A phenylalanine on a short helical stretch marks the binding site on this target, a MATH domain-containing protein from Panicoideae, of which the sequence may cover only one domain. The binder is a nanobody. All structures and binding effects here are computed, not measured, and may be mistaken.

Target sequence: MPSVSAPTLLPFGRLAPGALSGSATRARQATGTHLHRIDGYSLVDGTVAAGTAIRSSRFHVGGHQWELLYYPNGVNHIHRGFVSVDLALAAGAGAGATASYRVSILDYAGNPVHSRIVGPLAFDRHGSRWNGVEELVATEELIKTAPFLIKDDRLNVRCDVAVLVMETKPRNRWFMQLDRAINGFR

Starting nanobody: QVQLVESGGGLVQAGGSLRLSCAASGYTSSIDAMGWYRQAPGKERELVAGITIGDGDTYYADSVKGRFTISRDNAKNTVYLQMNSLKPEDTAVYYCAATTKGPGAQIYWGQGTQVTVSS

Modelled complex:
Amino acid sequence: MPSVSAPTLLPFGRLAPGALSGSATRARQATGTHLHRIDGYSLVDGTVAAGTAIRSSRFHVGGHQWELLYYPNGVNHIHRGFVSVDLALAAGAGAGATASYRVSILDYAGNPVHSRIVGPLAFDRHGSRWNGVEELVATEELIKTAPFLIKDDRLNVRCDVAVLVMETKPRNRWFMQLDRAINGFR
Amino acid sequence: QVQLVESGGGLVQAGGSLRLSCAASGYTSSIDAMGWYRQAPGKERELVAGITIGDGDTYYADSVKGRFTISRDNAKNTVYLQMNSLKPEDTAVYYCAATTKGPGAQIYWGQGTQVTVSS
Repeated sequence: MPSVSAPTLLPFGRLAPGALSGSATRARQATGTHLHRIDGYSLVDGTVAAGTAIRSSRFHVGGHQWELLYYPNGVNHIHRGFVSVDLALAAGAGAGATASYRVSILDYAGNPVHSRIVGPLAFDRHGSRWNGVEELVATEELIKTAPFLIKDDRLNVRCDVAVLVMETKPRNRWFMQLDRAINGFR
Repeated sequence: QVQLVESGGGLVQAGGSLRLSCAASGYTSSIDAMGWYRQAPGKERELVAGITIGDGDTYYADSVKGRFTISRDNAKNTVYLQMNSLKPEDTAVYYCAATTKGPGAQIYWGQGTQVTVSS
């Protein structure tokens, strides 16, 4: 019994010593939370043009850097009268990331009031795909909750990100046991 | 400076109704809005309904629109939450909240009242 396996490889025969290699990939989520405060909110609520974004600082989750974009009057003219938000991949390893996120407008005690969960989605550094929320909350509804949300002319936005991370490592001990099974059998 | 006392919680069958009350006392002239939050075990506290004291404008979370109604009695500094068509997912501790105007504004909380909806 050796390698049986490899029976679909008859032209190649049984495994030579040291010819077998292996690897294992583990998928997990890396998570992070970013708080973005907008001071002087009365200067922007309902008066800025559609497409105007307020950007957070960059933050790190899952080997990538991210920015949160907050649009007080919609990402474009079609979505005027709504708050829009976007999460953008700013930098990181590789060409992109797969992530889910939750964006929340908080009351001034830190409780979420207006929230949306998005994803999982593919992000790239070129922004080839819109991954945002066009209509998180109508500005009319935001105004109704303002007594709970606005203190000292400040609005608080929270973004929770979960990034898929793939870790691949060689499995030398695992493969030595398999190699013996295949060749002693196998 | 503001004290809030809730009442009206309890156990009810799915599809039933409850009415919560919250009486405010203390420096009530500073109150800008009142509302109801809820918190289920393992979940964050969420705003369910709110009402402004000046205009009487109301807000409802999407999960309760059409089922819950907030109202107030200005003479008694009391707000009510009428909860109809209750569902098991409405089970939570319900907290009355009041926000105050001006610098140093803050949210005051009641002690909470348990609402349990059995299936």

That phenylalanine, target Phe148, initially meets binder Ala33, Tyr37, Leu47 and Thr99. Binder Tyr59 lies against target His114 and Thr145, and binder Glu44 forms salt bridges with target Arg102 and Arg158. CDR3 reaches the target loops carrying Asp107, Tyr108 and Lys151.

Phenylalanine in place of Thr58 and serine in place of Tyr59, both in CDR2, are together expected to weaken binding greatly. The variant cannot be placed reliably on the target. Thr58 only grazes target Lys144, so loss of the tyrosine ring is the likelier cause, although the mutations are not separated.

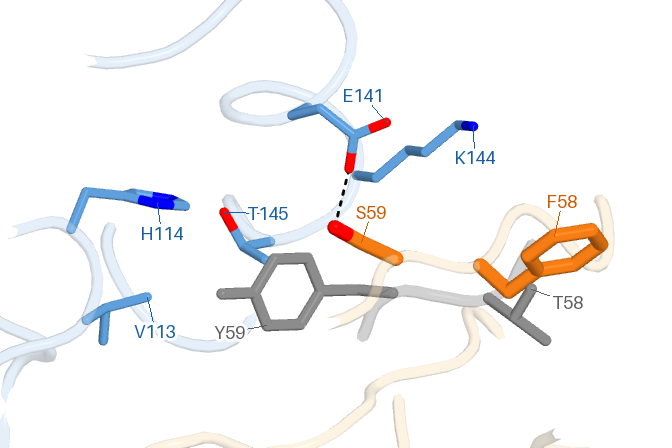
Mutations to Phe58 and Ser59, with old side chains gray, new ones orange, and target residues including His114, Lys144 and Thr145 blue. Here and below, any dashes link polar atoms that lie close in one sampled model; some don't hold up in repeat predictions, and the text doesn't count them.

The binder bearing arginine in place of Pro103 and serine in place of Ala105, in CDR3, outperforms the starting design in prediction. Neither residue at 103 holds a steady contact, and position 105 loses its backbone hydrogen bond to target Lys151. Other contacts also lapse, including binder Gln106's backbone bond to target Tyr108, leaving the gain unexplained. Both mutations are carried forward.

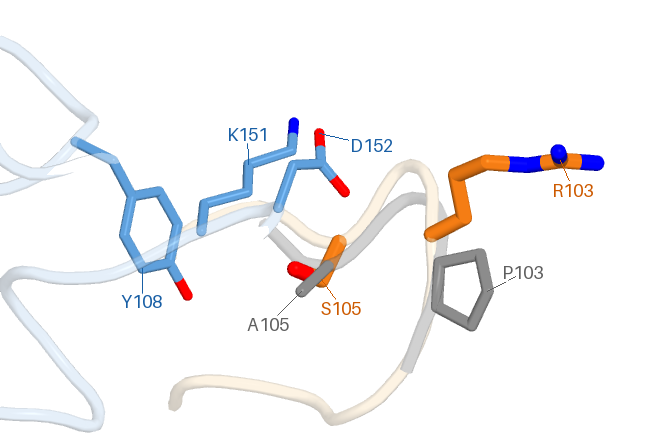
Mutations to Arg103 and Ser105, with target Tyr108, Lys151 and Asp152.

For tyrosine in place of Ile107 in CDR3, predicted binding is much lower. Isoleucine rests against target Asp107 and Tyr108. Tyrosine keeps these contacts, reaches target Ala109 and Phe148, and hydrogen-bonds to Asp107 and the Phe148 backbone. The added contacts may not repay the cost of accommodating a larger, more polar side chain.

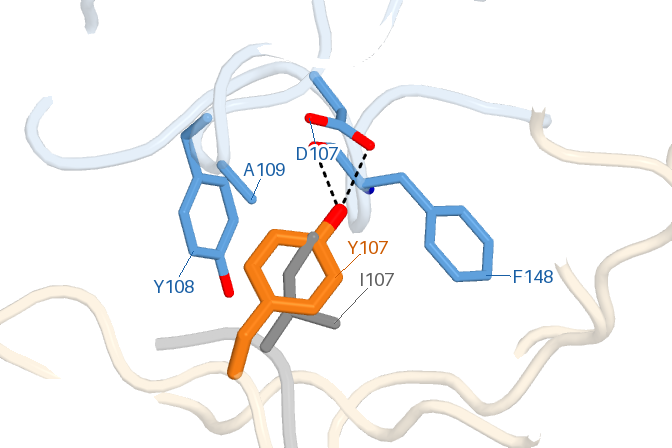
Tyrosine in place of Ile107, with target Asp107, Tyr108, Ala109 and Phe148.

Asparagine in place of Asp32 in CDR1 is expected to leave binding about unchanged. Either residue only brushes target Pro147, suggesting that the charge matters little. Asp32 stays.

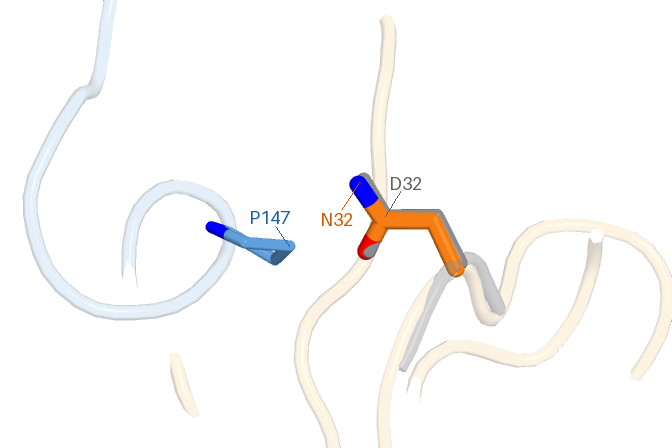
Asparagine in place of Asp32, with target Pro147.

The binder bearing lysine in place of Gly35 in CDR1 is predicted to fall far short of the best design so far. Glycine lies just within reach of target Phe148, and with lysine no dependable complex emerges. A long, charged side chain probably cannot fit beside that ring.

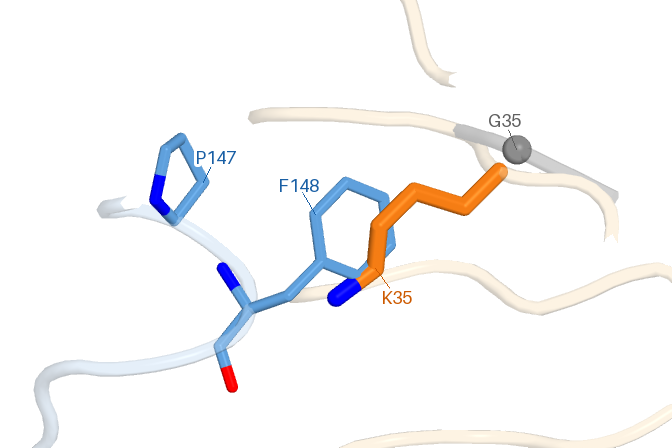
Lysine in place of Gly35, overlaid on the earlier pose, with target Pro147 and Phe148.

For asparagine in place of Asp32 combined with proline in place of Gly104 in CDR3, computed binding is much lower. Their contacts with target Pro147 and Lys151, respectively, stay marginal, but binder Ile107 loses its packing against target Asp107. Since Asn32 alone is neutral, proline is the probable cause, perhaps by restricting the loop's shape.

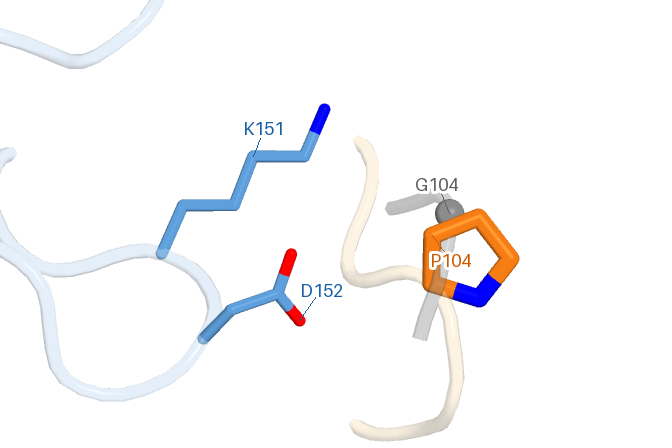
Proline in place of Gly104, with target Lys151 and Asp152.

Serine in place of Tyr59 with phenylalanine in place of Arg103 is expected to weaken binding sharply. The binder's placement becomes uncertain. Arg103 has no lasting contact to lose, so suspicion again falls on removing the ring that covers target His114 and Thr145.

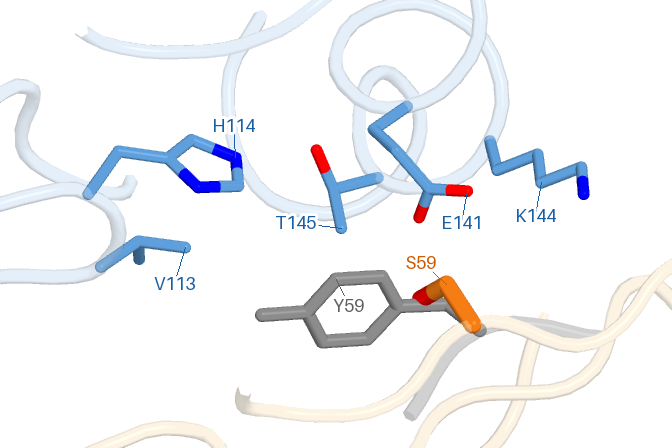
Serine in place of Tyr59, with target residues including His114 and Thr145.

The binder bearing aspartate in place of Tyr59 and asparagine in place of Thr99 in CDR3 does far worse in prediction than the best design so far. No convincing complex forms. Aspartate removes the aromatic surface, while asparagine puts a more polar group where threonine meets target Pro147 and Phe148. Either could be responsible.

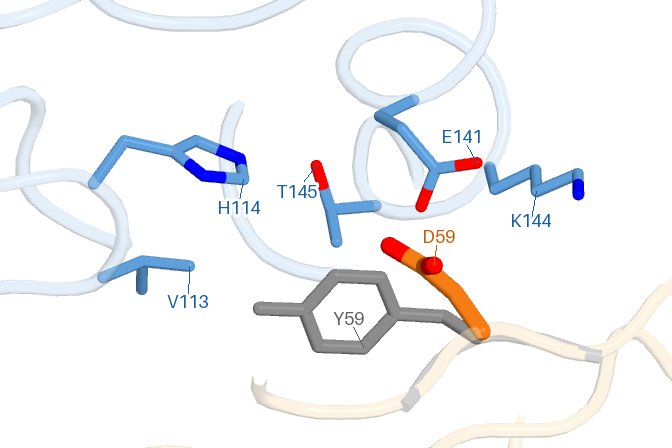
Aspartate in place of Tyr59, overlaid on the earlier pose, with target residues including His114, Glu141 and Thr145.

For tyrosine in place of Gly50 in CDR2, modelled binding is much lower. Like Gly35, this glycine only skims target Phe148, and the variant finds no settled orientation. The absence of a side chain may be what leaves room for the target's ring.

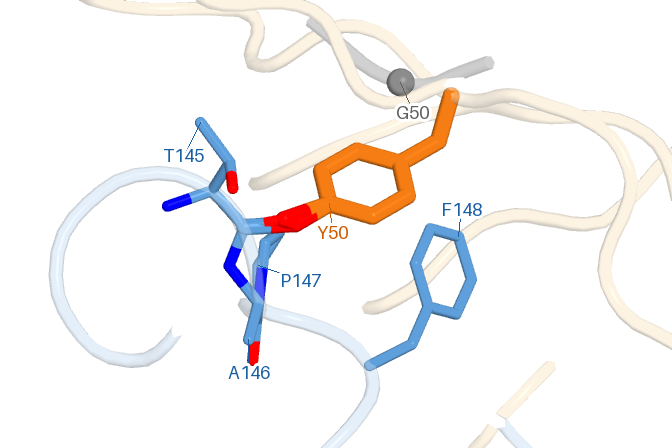
Tyrosine in place of Gly50, with target Thr145, Ala146, Pro147 and Phe148.

Tyrosine in place of Ser105 is expected to weaken binding. Serine lightly touches target Tyr108 and Lys151, whereas tyrosine lies against Lys151 and makes a backbone hydrogen bond to it. These closer contacts do not account for the decline.

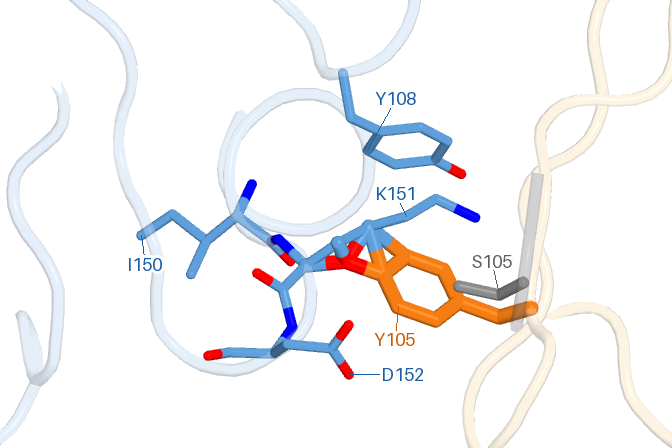
Tyrosine in place of Ser105, with target Tyr108, Ile150, Lys151 and Asp152.

The binder bearing isoleucine in place of Ala33 in CDR1 and histidine in place of Ile107 is predicted to trail the best design so far by a wide margin. Its position on the target is unresolved. Isoleucine may crowd target Pro147 and Phe148, where alanine fits, or histidine may pack poorly against target Asp107 and Tyr108.

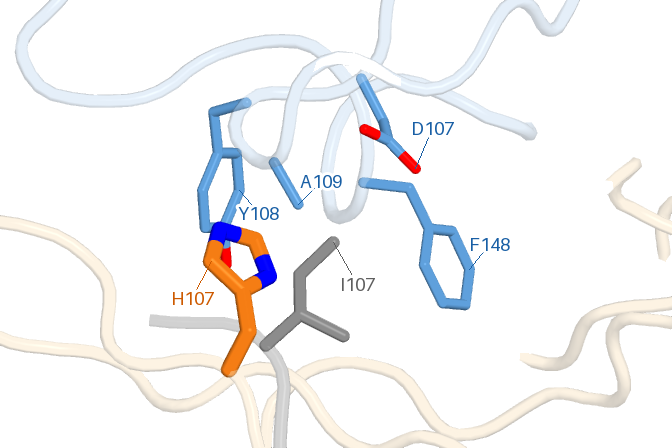
Histidine in place of Ile107, overlaid on the earlier pose, with target Asp107, Tyr108, Ala109 and Phe148.

For methionine in place of Ser105, predicted binding is much lower. Methionine packs against target Tyr108 and Lys151, which serine merely grazes. Taken with the tyrosine result, this suggests that the position prefers a small residue, even when a larger one makes more contact.

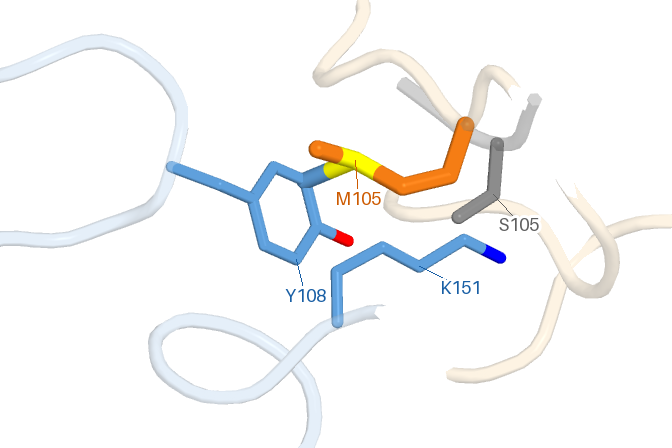
Methionine in place of Ser105, with target Tyr108 and Lys151.

Valine in place of Ile107 is expected to weaken binding severely. Although valine is only one carbon smaller, the variant yields no trustworthy bound structure. Isoleucine's fit against target Asp107 and Tyr108 appears exacting, since both a smaller and a larger replacement fare badly.

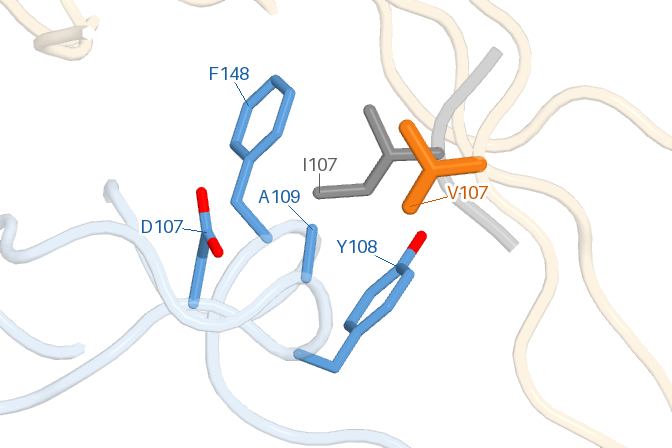
Valine in place of Ile107, with target Asp107, Tyr108, Ala109 and Phe148.

The binder bearing valine in place of Thr58 and alanine in place of Gly104 performs, in prediction, much like the best design so far. Position 58 still just reaches target Lys144, while position 104 loses its faint contact with target Lys151. Both seem to tolerate modest changes, but neither mutation is kept.

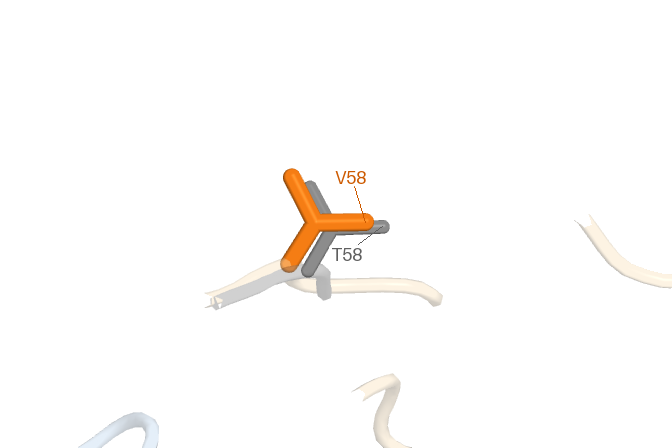
Valine in place of Thr58, with no target residue near enough to be drawn.

For tryptophan in place of Tyr59, computed binding is higher. Tryptophan retains the packing against target His114 and Thr145 and extends it to target Val113, Glu141 and Lys144. The broader ring probably spans the strand and helix more fully. This variant becomes the best design so far.

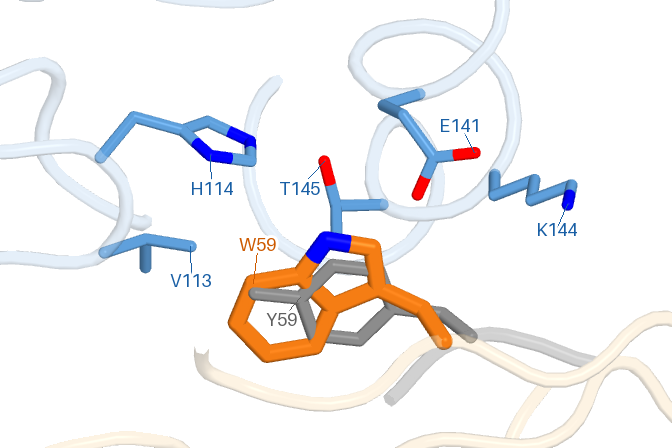
Tryptophan in place of Tyr59, with target Val113, His114, Glu141, Lys144 and Thr145.

Aspartate in place of Gly35 is expected to weaken binding greatly. As with lysine, the binder has no well-defined placement. Since both charges fare badly, the likely problem is crowding or burying a charge beside target Phe148.

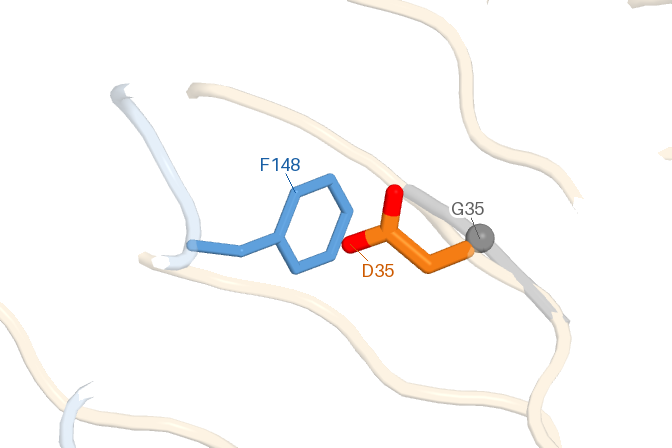
Aspartate in place of Gly35, overlaid on the earlier pose, with target Phe148.

The binder bearing proline in place of Gln106 in CDR3 is predicted to outperform the best design so far. Both residues only brush target Tyr108, but binder Gly104 gains a backbone hydrogen bond to target Asp152. Proline may hold the loop in a shape suited to that bond, and it is kept.

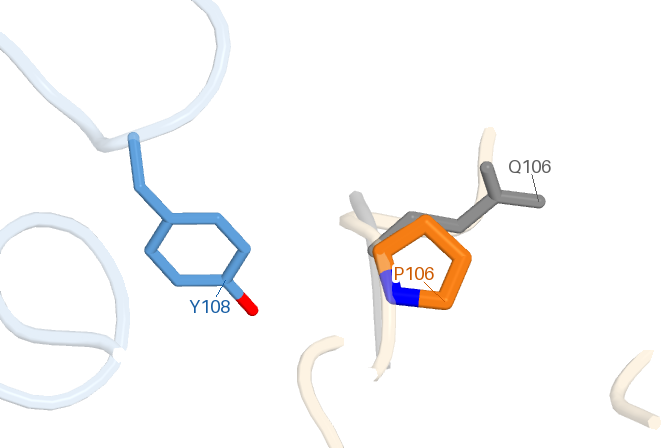
Proline in place of Gln106, with target Tyr108.

The best design overall carries Trp59, Arg103, Ser105 and Pro106. It is predicted to bind far better than the starting nanobody, with a confidently modelled interface.

Final nanobody: QVQLVESGGGLVQAGGSLRLSCAASGYTSSIDAMGWYRQAPGKERELVAGITIGDGDTWYADSVKGRFTISRDNAKNTVYLQMNSLKPEDTAVYYCAATTKGRGSPIYWGQGTQVTVSS

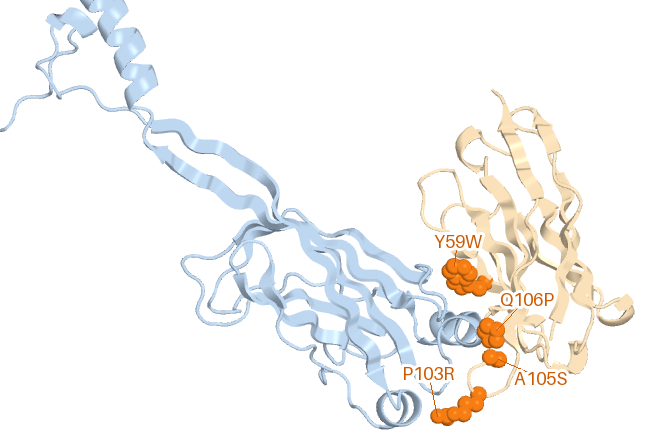
The final complex, with the target pale blue, the binder pale orange and side chains that differ from the start as orange spheres.

The predictions favor a binder that surrounds target Phe148 with Ala33, Tyr37, Leu47 and Thr99 while leaving room at Gly35 and Gly50. They favor a broad aromatic side chain at binder position 59, with tryptophan the best tried, and isoleucine at 107 against target Asp107, Tyr108 and Ala109. Framework Tyr37 hydrogen-bonds to target Asp107 and framework Glu44 pairs with target Arg102, although neither is tested by mutation. In CDR3, a small residue at 105 and proline at 106 accompany hydrogen bonds to target Lys151 and Asp152, mostly through the backbone.

The predictions disfavor charge at binder position 35, bulk at 50 or 105, and probably proline at 104 and small polar residues at 59. Extra contacts from a larger side chain do not by themselves mean better predicted binding to this target.